# Changing an antibody against a glutamine amidotransferase domain protein

The starting design is an antibody Fv modelled against the strands and loops of a glutamine amidotransferase type-2 domain-containing protein from Planctomycetota.

Target: MTASHLVEGDKFAAIRDYVHNELCQRNQLEKDAFLMAERVLTRGGSPCGFYFCIYGPRSVRLTAVWDLQQGTIFFYDSLGRRAACCQVSDCV

Starting design: VH: QVQLVQSGAEVKKPGASVKVSCKASGYTFTDHQMNWVRQAPRQGLEWMGMILVAEGEARYAQKFKDRVTMTRDTSTSTVYMELSSLRSEDTAVYYCARSTIGDGLHDSLGYWGQGTLVTVSS VL: DIVMTQTPLSLSVTPGQPASISCRSSESLFSDYDPHFPYWYLHKPGQPPQLLIYLDSDRASGVPDRFSGSGSGTDFTLKISRVEAEDVGVYYCMQDYEGLYTFGGGTKVEIK

In silico complex, binder last:
Amino acid sequence: MTASHLVEGDKFAAIRDYVHNELCQRNQLEKDAFLMAERVLTRGGSPCGFYFCIYGPRSVRLTAVWDLQQGTIFFYDSLGRRAACCQVSDCV
Amino acid sequence: QVQLVQSGAEVKKPGASVKVSCKASGYTFTDHQMNWVRQAPRQGLEWMGMILVAEGEARYAQKFKDRVTMTRDTSTSTVYMELSSLRSEDTAVYYCARSTIGDGLHDSLGYWGQGTLVTVSS
Amino acid sequence: DIVMTQTPLSLSVTPGQPASISCRSSESLFSDYDPHFPYWYLHKPGQPPQLLIYLDSDRASGVPDRFSGSGSGTDFTLKISRVEAEDVGVYYCMQDYEGLYTFGGGTKVEIK
Repeated sequence: MTASHLVEGDKFAAIRDYVHNELCQRNQLEKDAFLMAERVLTRGGSPCGFYFCIYGPRSVRLTAVWDLQQGTIFFYDSLGRRAACCQVSDCV
Repeated sequence: QVQLVQSGAEVKKPGASVKVSCKASGYTFTDHQMNWVRQAPRQGLEWMGMILVAEGEARYAQKFKDRVTMTRDTSTSTVYMELSSLRSEDTAVYYCARSTIGDGLHDSLGYWGQGTLVTVSS
Repeated sequence: DIVMTQTPLSLSVTPGQPASISCRSSESLFSDYDPHFPYWYLHKPGQPPQLLIYLDSDRASGVPDRFSGSGSGTDFTLKISRVEAEDVGVYYCMQDYEGLYTFGGGTKVEIK
């Protein structure tokens, strides 16, 4: 399932870029050196959000989750612990 | 060839501690994280935690967080798992397992050690 | 804590016949989301576990194409189109939830 089926394309691109910048900034990475993957999340079989992931230096997984219902982006650290969150309306 | 070679079987009494080693070869040791998984007799697999090998920081499953410590020695390419306050239900085969790095969407346990039997009996 | 429930607990299968193993993740305990990193492992007697399927449906290197994985929502299925003697062992699903891994309880597959 693609992002275009869940969120207007310009809005998705802005939030994806924000998430990419935040994951890189929080972890002292240069954005252009680290690609970010994305995947649609479901809840009870229904699409409800997006998962974002960068593999950083030393194969460390850096992730964020955008919950569409809550309008919240959750950021996780290199151990998978929740480190921060923001409301989409405040971040973009 | 990735190899994970674990220390030999151990017999312990309740209340003691055990420290199992896992020596890695065939790859750059600090480029990958290491996990520990156990299996009690007639039971399923149970994930215990992981260590970021380069940094030495670990995260533990809630069940074990008060009794488990994971460490590493980069000079010997070895990861350790220490489980304290042993009980009879801690009798199990303990495995180290290395994460397999994917394209950001798959991070599996693709390489496993041979297992270490720890028996806890009074 | 995340709970992964596998069914059936065991299977006895005539050689050459299909087998199907189901795995369901807990929706109400510790996660608002369906599993997004489903994996399948085979634990053969006397050997360490081996990866069969990652990311729901991708086969690990060297795994025969008679093994296939699929899933929707919280439900995953591993299918073996024609069970062979070498497929004996205990099959586990696994889920990565926010850096925490959880295995299912296992499904023992035996040959009749």

Numbering runs sequentially along each chain. The heavy chain meets the target around R58, Y55 and L79, while the light chain covers target L41 and pairs acidic side chains with target R61 and R82.

All structures and effects of changes here are computed, not measured. Each variant is compared with its parent, the best design so far.

## Heavy-chain L105F / light-chain D56Q

Heavy-chain L105 rests against target A37, R39 and Y51, while light-chain D56 has no consistent partner. Is this variant a stronger binder?

No, it is predicted to be weaker, and the parent stays. The variant has no reliable placement. Phenylalanine may fit the leucine's space poorly, but neither change is tested alone.

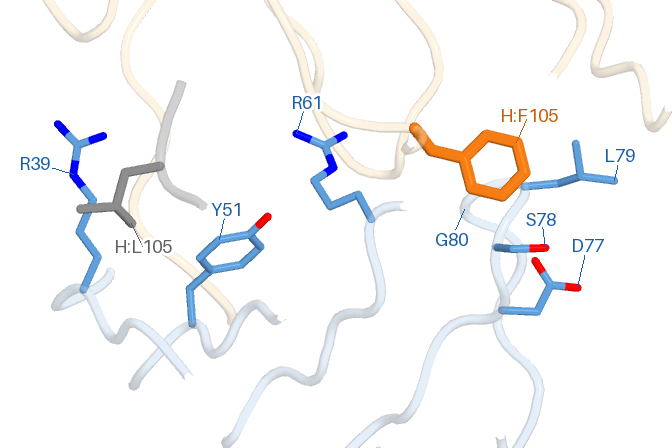
Heavy-chain L105F, with the old side chain gray, the new one orange, and target residues including R39 and Y51 blue. These views use one predicted model apiece and draw its polar contacts as dashes; the description keeps to bonds found in a majority of the models.

## Light-chain Y33F

Light-chain Y33 lies against target L41, C48, V65 and D67, hydrogen-bonding to the last. Should Y33F be kept or cut?

Keep it: predicted binding improves, making this the parent. The ring now touches target D67 and F74, and heavy-chain D107 gains a backbone hydrogen bond to target Y55. Losing the hydroxyl may let the ring settle better on a largely nonpolar patch.

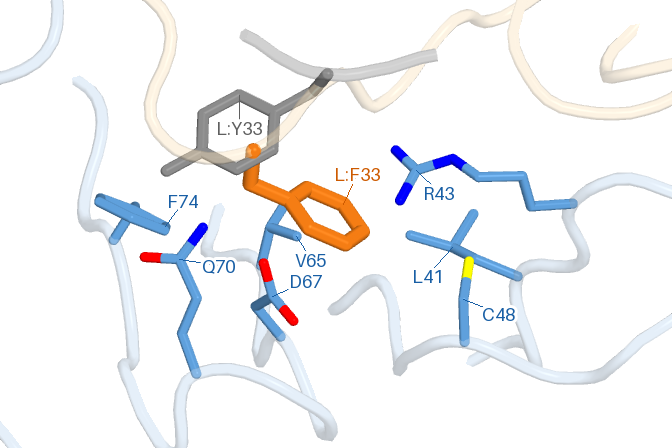
Light-chain Y33F among target L41, V65, D67 and F74.

## Heavy-chain H106P

Heavy-chain H106 hydrogen-bonds through its backbone to target Y55. What does proline here do to affinity?

It sharply lowers predicted affinity and is dropped. No dependable pose emerges. Proline lacks an amide hydrogen and restricts the backbone, so it could break that bond or distort the loop.

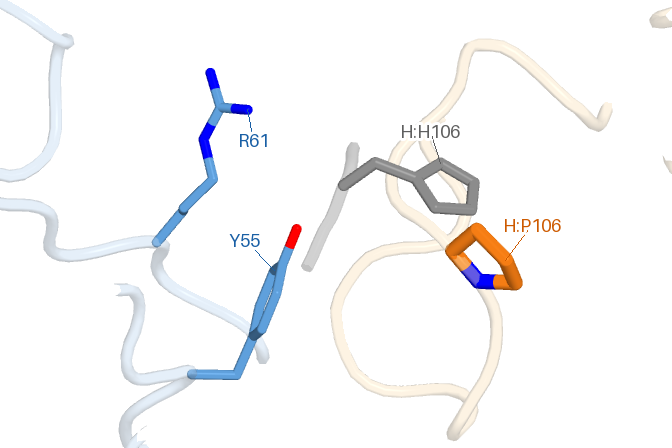
Heavy-chain H106P with target Y55 and R61.

## Heavy-chain E55Q / light-chain P35L

Heavy-chain E55 forms a salt bridge with target R58, and light-chain P35 touches target V65. How would these changes shift binding?

It is expected to weaken greatly, so the parent stands. The pose is uncertain. Neutral glutamine cannot keep the salt bridge, a plausible cost, though replacing the proline may also matter.

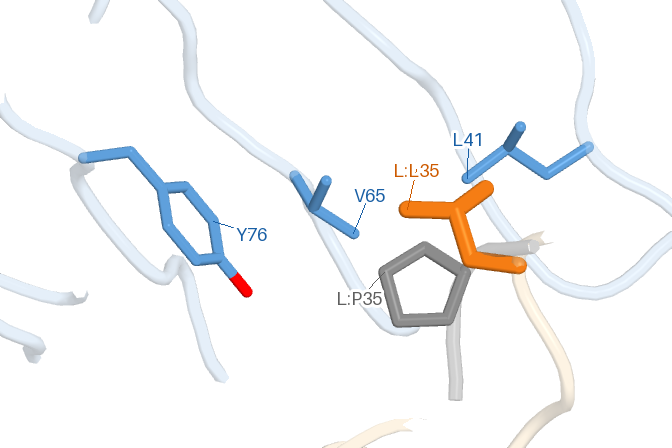
Light-chain P35L with target L41, V65 and Y76.

## Heavy-chain L105P/H106P

Heavy-chain L105 contacts target A37, E38, R39 and Y51. Its backbone bonds to target Y51, and that of heavy-chain H106 to target Y55. Does a pair of prolines gain or lose affinity?

The variant loses much of its predicted affinity and is discarded, with no trustworthy pose. Heavy-chain H106P was already very costly alone, so the other proline's share is unknown.

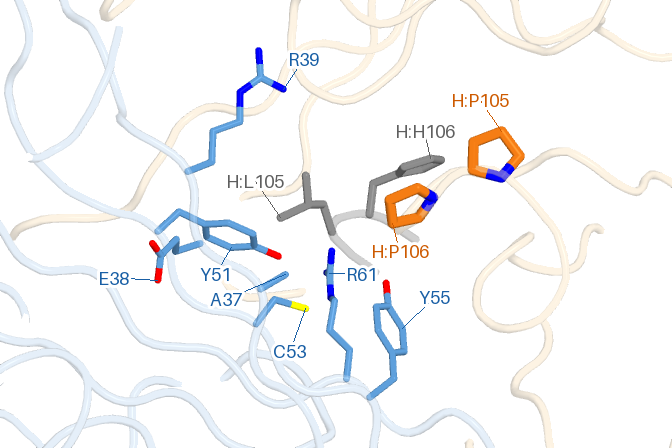
Heavy-chain L105P/H106P with target R39, Y51 and Y55.

## Heavy-chain E57I / light-chain D96E

Heavy-chain E57 touches target L79 and pairs with target R81, while light-chain D96 pairs with target R61. Does this variant hold on any differently?

Yes, its modelled hold is far weaker, and neither change stays. Its placement is unresolved. Isoleucine removes one charge and glutamate moves another outward, so either salt bridge could suffer.

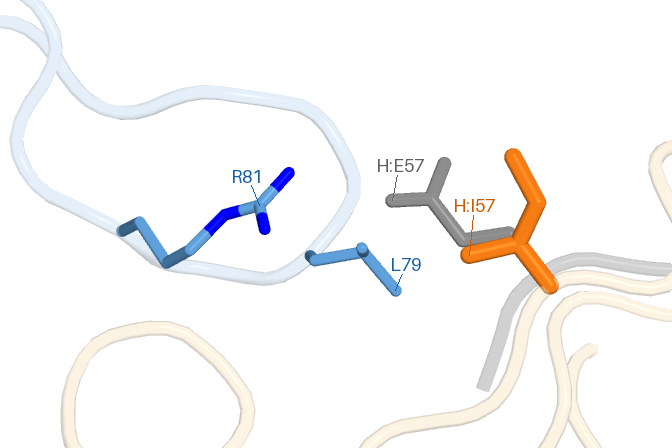
Heavy-chain E57I with target L79 and R81.

## Heavy-chain H32T / light-chain F37I

Heavy-chain H32 grazes target R58 and S59, and light-chain F37 leans on target L41. Does this pair make a stronger binder?

No, the prediction is much weaker, with no clear pose, and the parent remains. Branched isoleucine may not replace the flat ring's packing, though the threonine could share the blame.

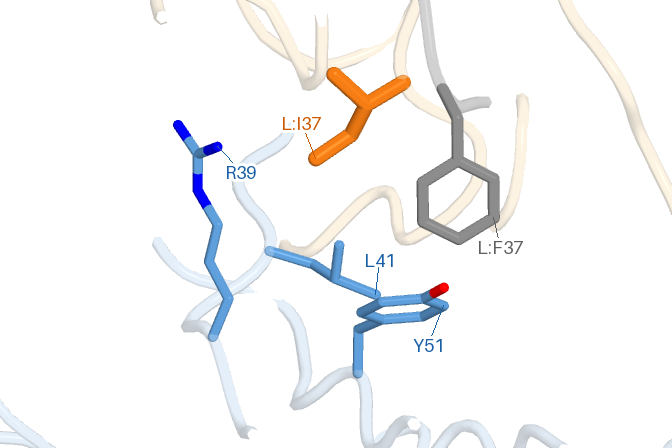
Light-chain F37I with target R39, L41 and Y51.

## Heavy-chain H32G / light-chain D34W

Heavy-chain H32 only brushes target R58 and S59, as light-chain D34 does target R43. Keep, cut or indifferent?

Indifferent: predicted binding is about level, so the parent stays. The glycine bonds backbone to backbone with target R58, and the tryptophan rests on target Y76. New packing appears elsewhere, but heavy-chain D31, Q33 and E55 lose polar links to target R58 and S59. Gains and losses may cancel.

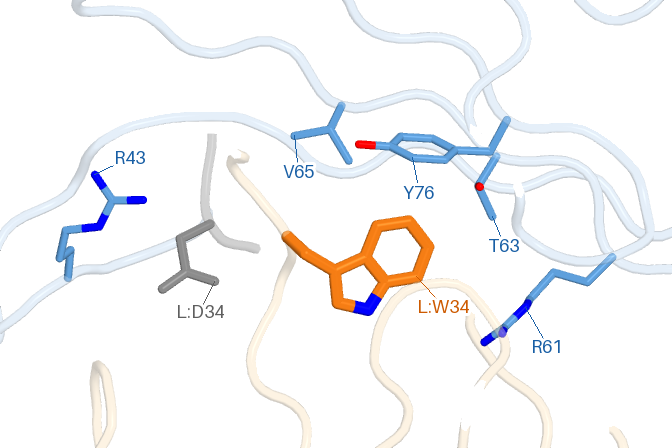
Light-chain D34W with target R43, V65 and Y76.

## Heavy-chain I101V / light-chain L29D

Heavy-chain I101 sits against target Y55 and S59, while light-chain L29 makes no lasting target contact. What do these changes do to affinity?

They raise predicted affinity, and both carry forward. The smaller valine retains contact with target Y55 only, and the aspartate finds no steady partner. These contacts do not explain the gain.

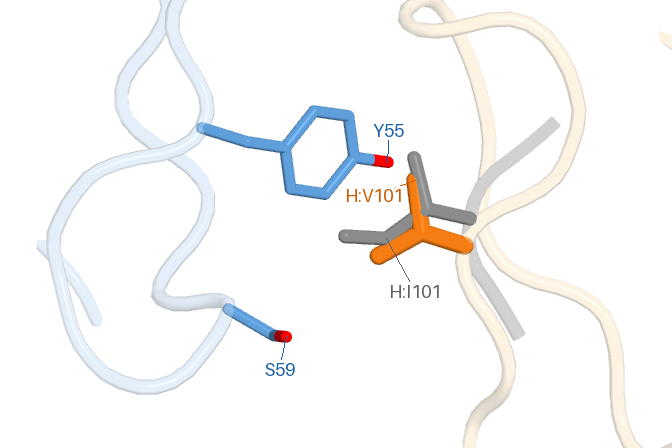
Heavy-chain I101V with target Y55 and S59.

## Light-chain L55D

Light-chain L55 just reaches target R39. How would binding shift with aspartate here?

It is predicted to stay about the same, so the change is left out. The aspartate forms a salt bridge with target R39, and light-chain D32 and D34 gain contacts with target R43 and T42, respectively. Heavy-chain E57 loses its bridge to target R81, perhaps offsetting these.

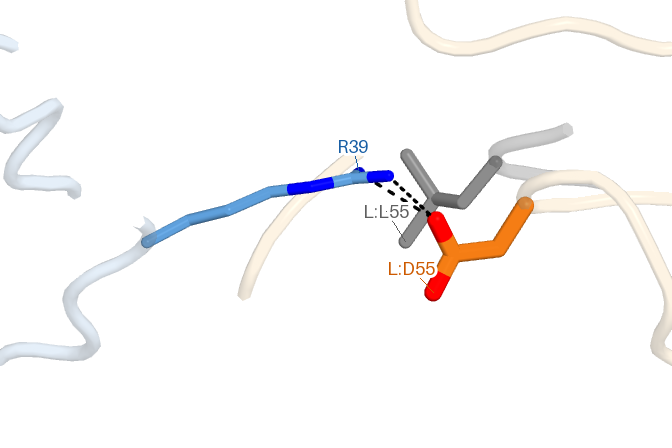
Light-chain L55D with target R39.

## Heavy-chain E55D

Heavy-chain E55 pairs with target R58, and aspartate offers the same charge on a shorter side chain. Does the variant gain or lose affinity?

It loses heavily in the prediction and is dropped. The aspartate has no stable target contact. Despite new contacts elsewhere, heavy-chain D107 loses a hydrogen bond to target Y55, and light-chain F33 leaves target L41. Charge without glutamate's reach seems insufficient.

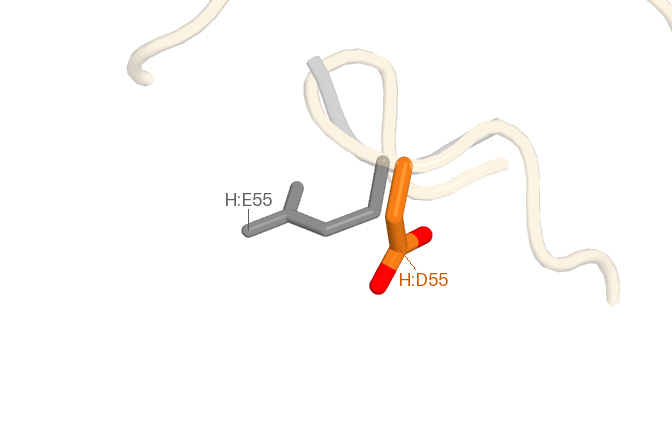
Heavy-chain E55D in close-up.

## Heavy-chain G104E

Heavy-chain G104 skims target A37, C53 and Y55. With glutamate swapped in, does the binder hold on differently?

Not really: computed binding is similar, and the parent stays. The glutamate touches target A37 but forms no salt bridge, suggesting room for a side chain with little reward for this one.

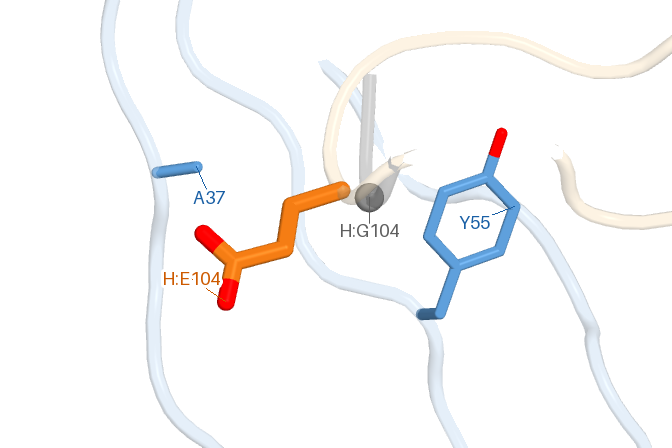
Heavy-chain G104E with target A37 and Y55.

## Heavy-chain E57R/R59M

Both residues contact target L79. Heavy-chain E57 also pairs with target R81, while heavy-chain R59 lies against that arginine and bonds to target L79's backbone. Is this variant a stronger binder?

No, it is predicted to be far weaker and is set aside, without a credible pose. Reversing the glutamate's charge may repel target R81, and methionine cannot supply arginine's hydrogen bond. Either could contribute.

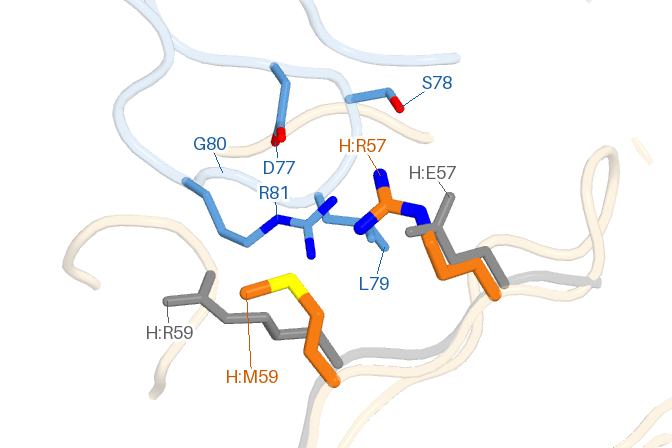
Heavy-chain E57R/R59M with target L79, G80 and R81.

## Heavy-chain V101W

Heavy-chain V101 rests on target Y55. Should tryptophan here be kept or cut?

Cut it: predicted binding worsens greatly. The tryptophan touches target Y55 and S59, but heavy-chain D107 loses a hydrogen bond to target Y55, and light-chain F33 parts from target L41. The bulky ring probably disturbs how the antibody sits.

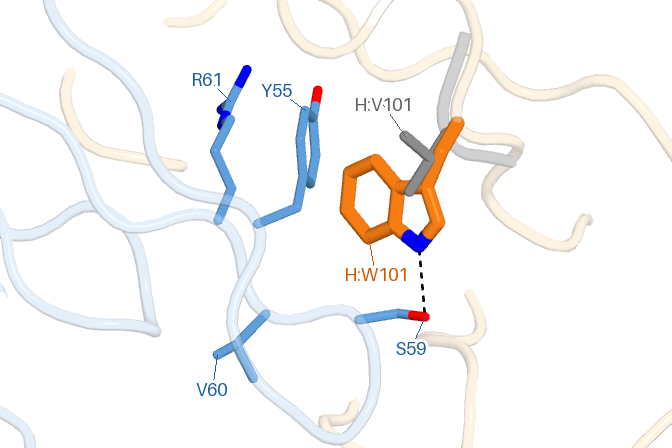
Heavy-chain V101W with target Y55, S59 and R61.

## Light-chain P35T/D58Y

In this parent, light-chain P35 touches target Y51, and light-chain D58 forms a salt bridge with target R39. What does the pair do to affinity?

It raises computed affinity, and this variant becomes the parent. The threonine has no steady partner, while the tyrosine lies against target R39 and bonds to target V40's backbone. Light-chain D34, F37 and Y54 gain contacts with target R82, C48 and R39, respectively. This broader network may explain the gain, though the pair cannot show which change drives it.

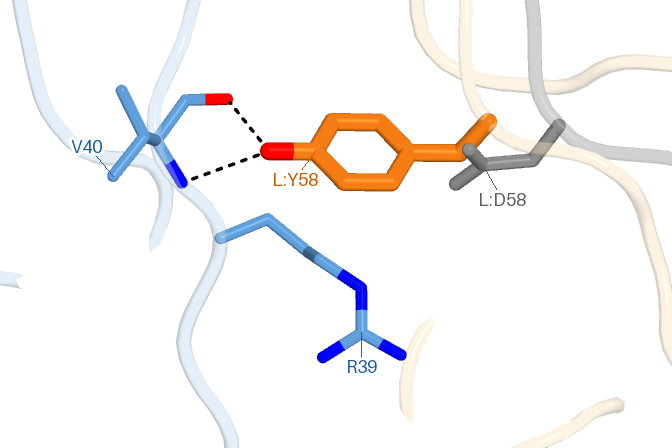
Light-chain D58Y with target R39 and V40.

## Heavy-chain A58S/V101I

Heavy-chain A58 lightly touches target L79, and heavy-chain V101 contacts target Y55. How would these changes shift binding?

Little shift is predicted, so the parent stands. The serine remains peripheral and the isoleucine regains target S59, while heavy-chain E57 loses its bridge to target R81 and light-chain F33 leaves target G49. Both valine and isoleucine appear to fit, which cautions against crediting valine alone for the earlier gain.

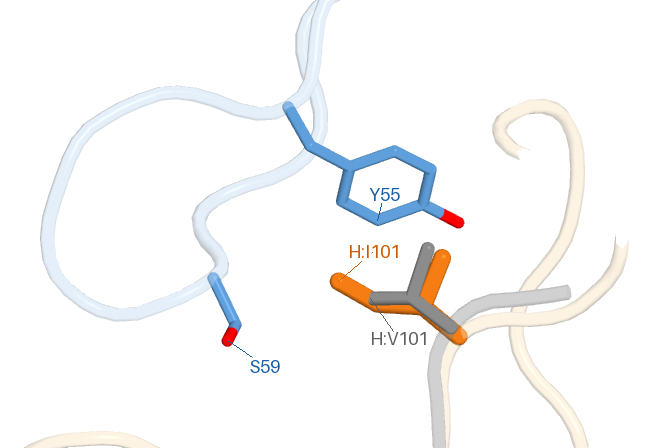
Heavy-chain V101I with target Y55 and S59.

## Light-chain Y58D

Light-chain Y58 lies against target R39 and bonds to target V40's backbone. Does restoring aspartate gain or lose affinity?

It loses predicted affinity, so tyrosine stays. The salt bridge returns, but light-chain F37, Y54 and L55 lose contacts with target C48, R39 and L41, respectively. This single change isolates the tyrosine's benefit, which probably comes from its own contacts and those it supports.

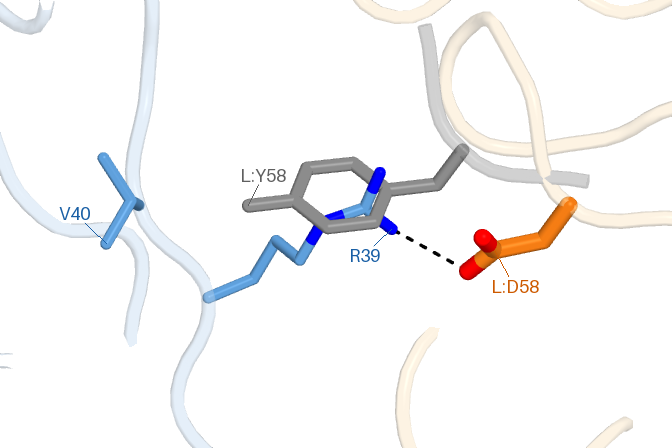
Light-chain Y58D with target R39 and V40.

## Heavy-chain I101V with light-chain L29D/Y33F/P35T/D58Y

The best design overall carries these changes. It has a confidently modelled interface and is predicted to bind far better than the start.

Final design: VH: QVQLVQSGAEVKKPGASVKVSCKASGYTFTDHQMNWVRQAPRQGLEWMGMILVAEGEARYAQKFKDRVTMTRDTSTSTVYMELSSLRSEDTAVYYCARSTVGDGLHDSLGYWGQGTLVTVSS VL: DIVMTQTPLSLSVTPGQPASISCRSSESDFSDFDTHFPYWYLHKPGQPPQLLIYLDSYRASGVPDRFSGSGSGTDFTLKISRVEAEDVGVYYCMQDYEGLYTFGGGTKVEIK

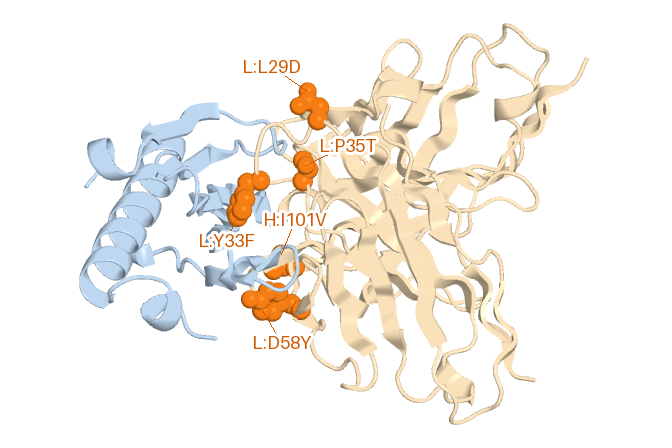
The final complex, with the target pale blue, the binder pale orange and side chains changed from the start as orange spheres.

## What this target wants

The predictions favor acidic side chains facing the target's arginines: heavy-chain E55 at target R58, heavy-chain E57 at target R81 and light-chain D96 at target R61. The evidence is clearest for the first, where glutamate's length appears to matter. The others were changed only in pairs.

They also favor light-chain aromatics: F33, and probably F37, on the nonpolar patch around target L41 and C48, and Y58 against target R39, where tyrosine outranks a salt-bridging aspartate. Near target Y55 and Y51, they favor valine or isoleucine at heavy-chain 101, probably leucine at 105, and a backbone free to hydrogen-bond at 106.

The predictions argue against proline at heavy-chain 106, tryptophan at 101 and aspartate at 55. They also suggest that an added salt bridge may bring nothing if another contact is lost in exchange.